User: The target is a bacterial DUF3757 domain-containing protein.

Target sequence: MKLSSFFLLPAMLIATAASASPLKQSDPVQMSCPTPESISYANHIYTAPVTLPGWEGSWNSQPHRQQNVERFVSSLYFAKEGVKEGVLVNCTYELANGNEIDLAYSRKGEEDTLSNLIVTIEGNANWTPESLSTTERFYDCDSSADTCWFKAIKTVYQ

Starting minibinder: MPEFTREQLRRLAKTARLTALRQAYDGFKELGNDDPLNIFPKPKVEKKDGYVEARVDAEDVNGRKLAFIVRARLDEDGDVEVEVEQV

All structures and binding outcomes here are computed predictions, with no experimental measurement behind them.

The first step swaps D to K at position 34 and L to M at position 37, in a binder loop. D34's backbone hydrogen-bonds to target K80, and L37 rests against target V156. What happens?

Model: The modelled interaction is about as strong, so the starting design remains the current lead. K34 has no steady contact, while M37 reaches target F78, K80, G86, V87 and N116. Loss and gain may cancel.

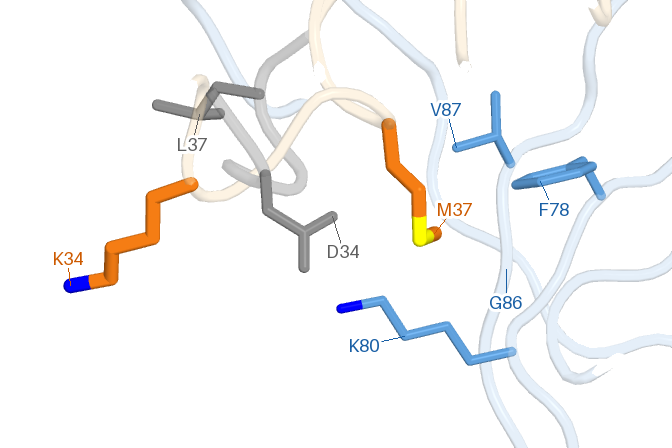
D to K at position 34 and L to M at position 37 near target F78, K80 and V87, with old side chains gray (overlaid on the new pose), new ones orange and target residues blue. Only one of the repeated predictions is pictured each time, with dashes for its possible hydrogen bonds; a bond that most other predictions lack is treated as absent in the text.

User: What about I to V at position 39 and K to R at position 48, in the binder's first strand? I39 lies against target Q158; K48 has no steady contact.

Model: This is expected to be a stronger binder and becomes the current lead. V39 only grazes target N116 and R48 has no lasting partner, so the contacts don't explain the gain.

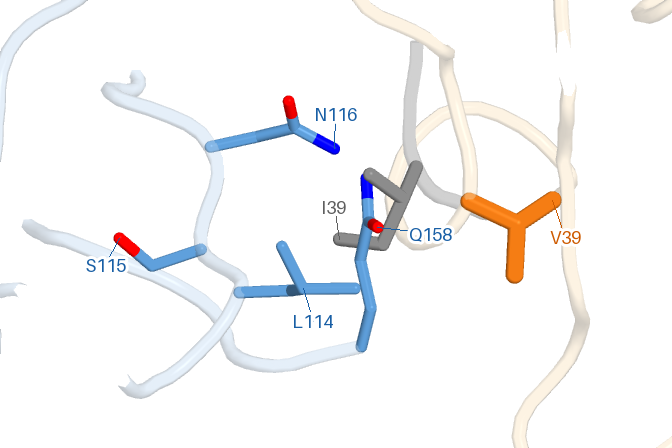
I to V at position 39, beside target N116 and Q158.

User: Next come L to I at position 37 and V to T at position 82. L37's backbone now hydrogen-bonds to target N116; V82, in the fourth strand, has no steady contact.

Model: The pair is predicted to destabilize the complex and is dropped. I37 keeps that bond and meets target V87, I118 and V156, but binder K44 loses its bond to target P63's backbone. T82 makes no steady contact, and the cause is unclear.

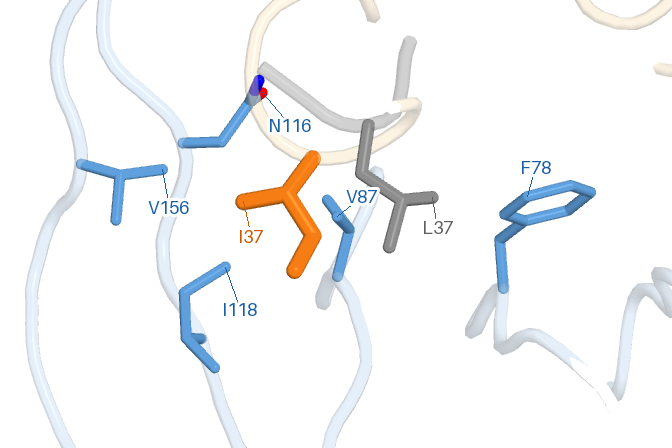
L to I at position 37, among target V87, I118 and V156.

User: And L to F at position 18 with K to D at position 42? Helix residue L18 sits against target L76, E130 and F138; strand residue K42 contacts target Q62 and A104.

Model: The modelled interaction gets much weaker, so both go. F18 trades target F138 for D140, and D42 touches Q62 without the former backbone hydrogen bond. The ring may fit poorly, or the new acid may disfavor the nearby acidic surface.

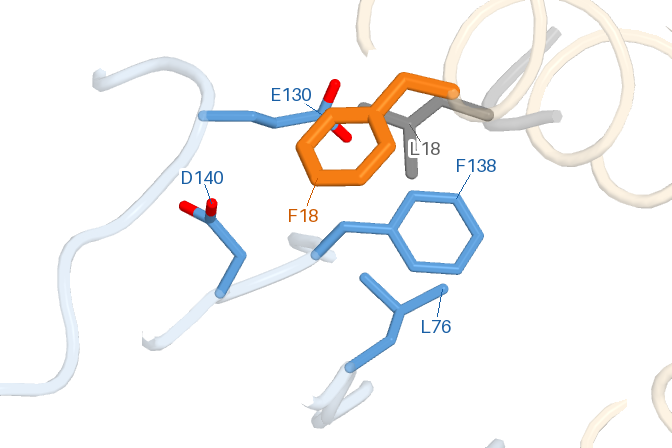
L to F at position 18, with target L76, E130, F138 and D140.

User: In the helix, what of R to E at position 17 and R to Q at position 22? R17 forms salt bridges with target E100 and D102; R22 leans on target F138.

Model: A far weaker binder is expected, and the current lead stands. The pose shifts, Q22 barely reaches the target, and E17 hydrogen-bonds to target N90 but sits near D102. Replacing attraction with repulsion there probably hurts.

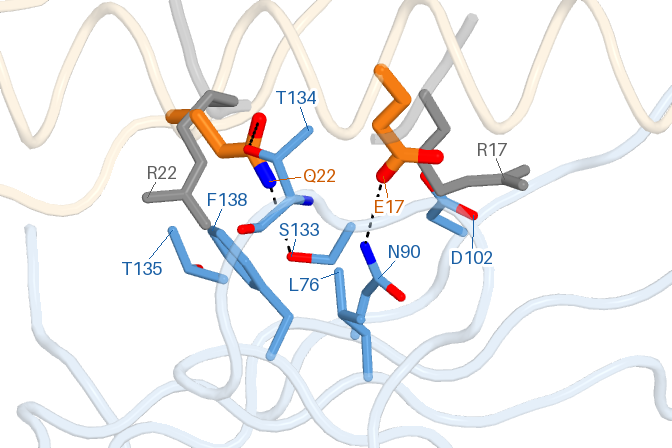
R to E at position 17 and R to Q at position 22, near target N90, D102 and F138.

User: Suppose we take R to Y at position 22 and Y to E at position 25? These helix residues touch target F138 and F78, respectively.

Model: That is predicted to destabilize the complex, so neither stays. Y22 keeps F138 and hydrogen-bonds to target S133; E25 pairs with target R137 but leaves F78. The salt bridge may not repay the lost aromatic packing.

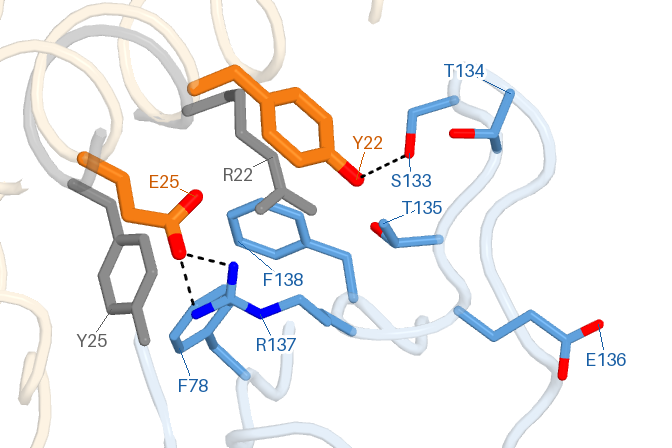
R to Y at position 22 and Y to E at position 25, with target F78, S133, R137 and F138.

User: How about R to K at position 22 and N to G at position 38? R22 touches target F138, while loop residue N38 skims target N116 and V156 through Q158.

Model: Predicted binding is essentially unchanged, as is the current lead. K22 settles against target L132, and G38 still brushes N116 and Q158. Neither original side chain seems indispensable.

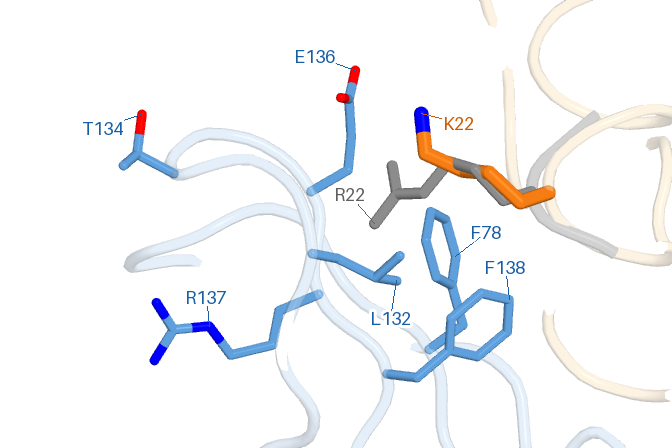
R to K at position 22, near target L132 and F138.

User: Now take R to P at position 6 and L to V at position 18. Helix residue R6 touches target R71 and salt-bridges to E94; L18 meets target L76, E130 and F138.

Model: The modelled interaction gets weaker, and the swaps are discarded. P6 has no steady contact, V18 no longer reaches E130, and binder K14 loses its salt bridge to E130. Both shorter side chains plausibly loosen the helix's hold.

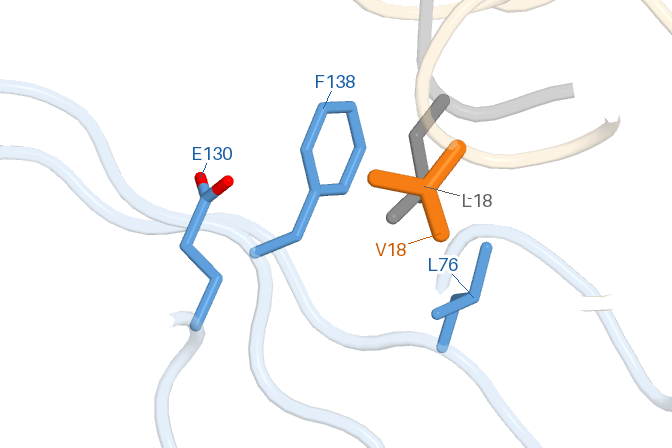
L to V at position 18, facing target L76, E130 and F138.

User: What follows from L to F at position 9 and L to K at position 21? In the helix, L9 touches target G98 and L21 target F138.

Model: They are predicted to destabilize the complex greatly and are left behind. F9 moves onto target N99 and E100. K21 bonds to target N90 and D102 but lies among L76, V89 and F138, where burying a charge may cost more than those bonds return.

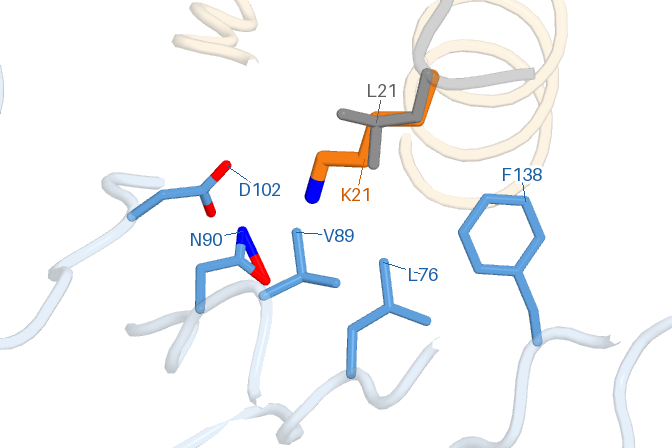
L to K at position 21, amid target L76, V89, N90, D102 and F138.

User: And R to M at position 17 with E to K at position 46? R17 bridges target E100 and D102; strand residue E46 just grazes target N99.

Model: This is expected to be a much weaker binder and is set aside. No reliable pose emerges, so new contacts cannot be read. Both replacements of R17 remove its positive charge, suggesting it matters, though neither comes alone.

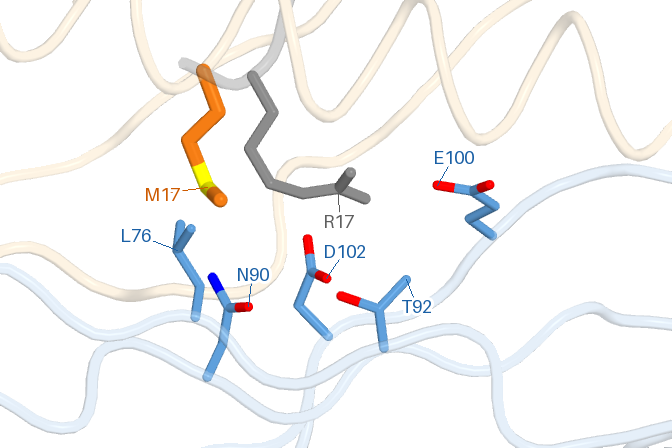
R to M at position 17, overlaid on the earlier pose near target E100 and D102.

User: Consider F to N at position 40 and E to D at position 59, in the binder's strands. F40 nestles against target F78 and F138; E59 lightly touches target Q158.

Model: Predicted binding weakens, so the current lead holds. The pose shifts, N40 hydrogen-bonds to target Q62, and D59 has no steady partner. A small polar group probably cannot replace the ring's hydrophobic packing.

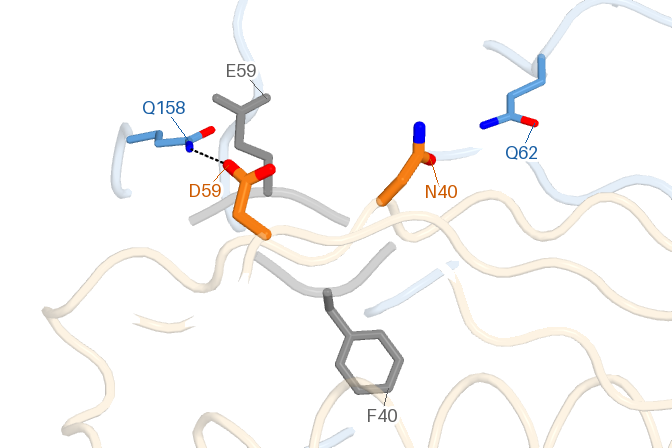
F to N at position 40 and E to D at position 59, with target Q62 and Q158 and the old binder overlaid on the new pose.

User: What about Y to P at position 25 and E to Q at position 59? Y25 rests on target F78, and E59 skims target Q158.

Model: The modelled interaction gets far weaker, and neither is kept. The binder has no dependable placement. Proline removes the aromatic ring and tends to break helices, making it the likelier cause.

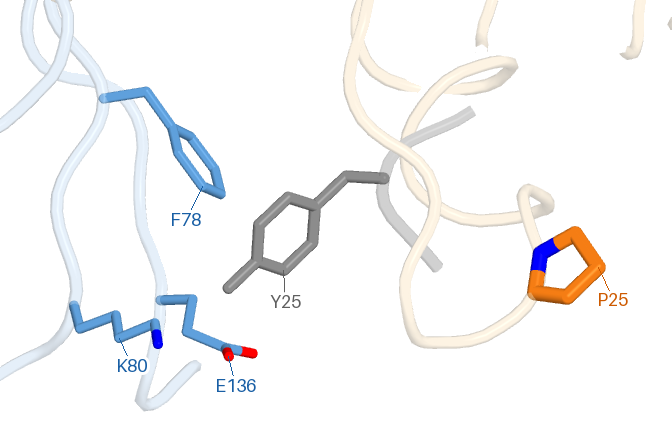
Y to P at position 25, overlaid on the earlier pose beside target F78.

User: In the loop, how do D to N at position 35 and L to F at position 37 fare? D35 brushes target K80; L37's backbone bonds to target N116.

Model: A weaker binder is expected, so both are dropped. Neither new residue holds a steady contact, and binder K44 loses target P63 and H64. Removing a negative charge near K80 might unsettle the loop.

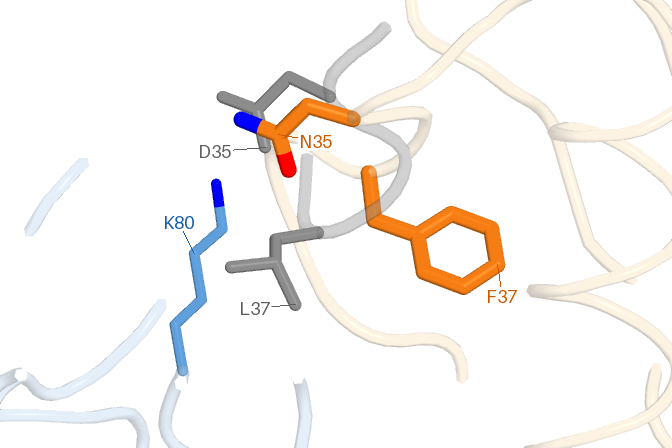
D to N at position 35 and L to F at position 37 near target K80, with the old binder overlaid on the new pose.

User: And L to I at position 37 with R to K at position 48? L37 has its backbone bond to target N116; R48 has no steady contact.

Model: These are predicted to destabilize the complex and are not retained. Neither makes steady contact, and binder D34 loses its bond to target K80. Both variants with I37 fall behind, hinting that branching near the backbone suits this loop poorly.

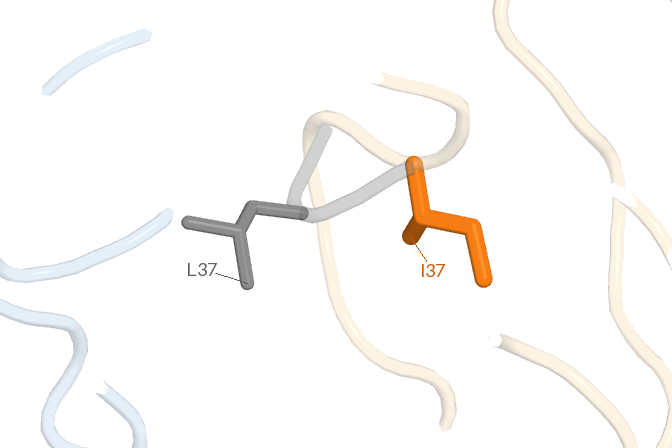
L to I at position 37, with the old binder overlaid on the new pose and no target residue close enough to draw.

User: What of M to P at position 1 and L to F at position 37? The terminal M1 has no steady contact; L37's backbone bonds to target N116.

Model: The modelled interaction gets stronger, making this the current lead. P1 stays uninvolved, while F37 lies against target E85, I118 and V156. The ring plausibly fills a largely hydrophobic patch, but its opposite result alongside N35 suggests that context matters.

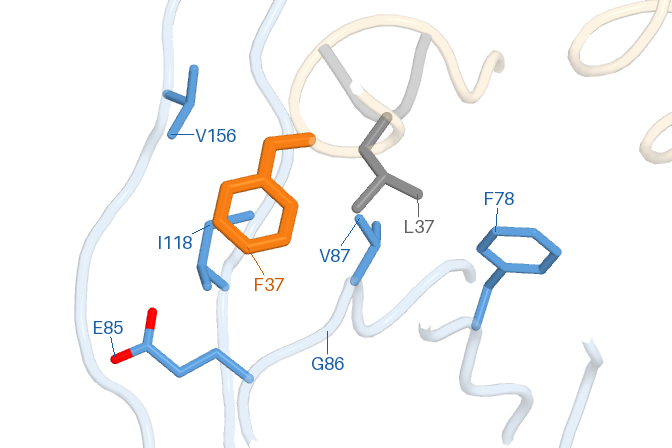
L to F at position 37, against target E85, I118 and V156.

User: Then V to I at position 39 and P to T at position 43, in the first strand? V39's backbone hydrogen-bonds to target N116, and P43 touches target D102.

Model: This is expected to be a stronger binder and takes over as the current lead. I39 keeps the backbone bond, and T43 hydrogen-bonds to target N90 and D102. Threonine can donate hydrogen bonds that proline cannot, a likely contribution, though the swaps are not separated.

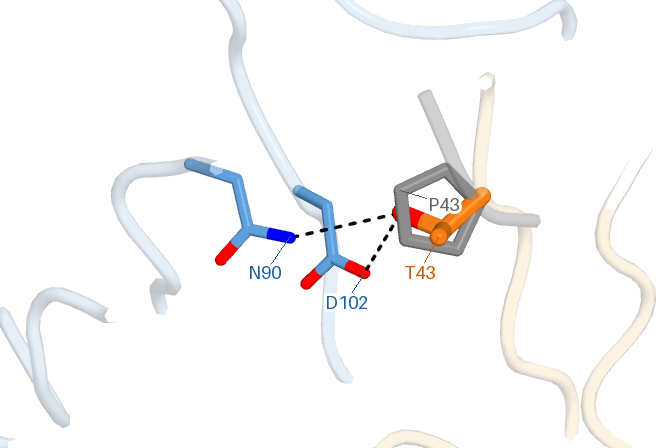
P to T at position 43, beside target N90 and D102.

User: How about Y to H at position 25 and D to N at position 34? Y25 touches target F78 and F138; D34 salt-bridges to target K80.

Model: The modelled interaction hardly changes, so the current lead stays. H25 retains F78, and N34's backbone hydrogen-bonds to K80. A smaller ring and a neutral loop residue appear tolerable.

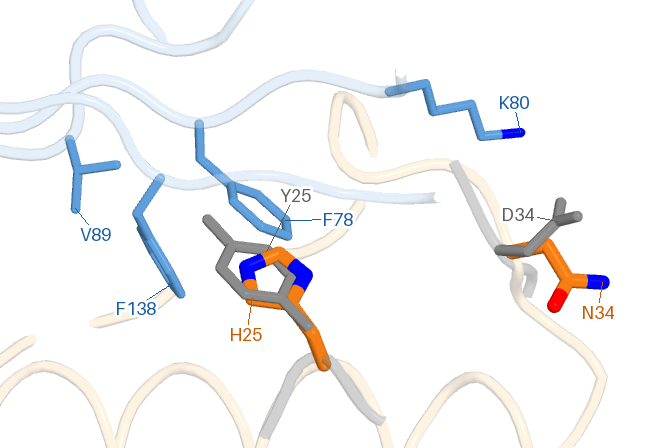
Y to H at position 25 and D to N at position 34, with target F78, K80 and F138.

User: Which design is best overall, and what does this target want?

Model: The best carries P1, F37, T43 and R48, with I39 restored. It is expected to be a far stronger binder than the start, and its predicted interface is confident.

Its sequence: PPEFTREQLRRLAKTARLTALRQAYDGFKELGNDDPFNIFPKTKVEKRDGYVEARVDAEDVNGRKLAFIVRARLDEDGDVEVEVEQV

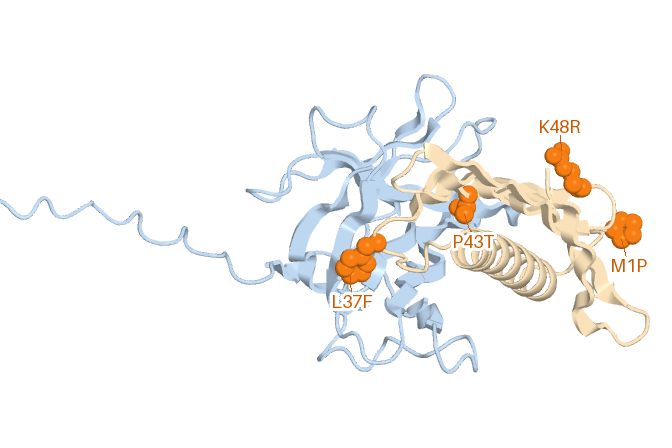
The final complex, with the target pale blue, the binder pale orange and side chains differing from the start as orange spheres.

Because the swaps come in pairs, individual roles are inferences. The predictions favor a helix with positive side chains facing the target's acids: binder R6 to E94, R10 to E100, K14 to E130 and D140, and R17 to E100 and D102. Beside them, they favor leucines at binder positions 18 and 21 and a ring at 25, covering target L76, F78, V89 and F138.

Along the binder's loop and first strand, they favor F37 against target V87, I118 and V156, F40 against target L114 through N116 and V156 through Q158, and backbone hydrogen bonds to target N116. A small hydroxyl-bearing residue at binder position 43 suits target N90 and D102.

They disfavor variants that remove the binder's positive charge at 17 or 42, put charge at 21 or 25, resize L18, place proline at 6 or 25, use isoleucine at 37, or make 40 small and polar.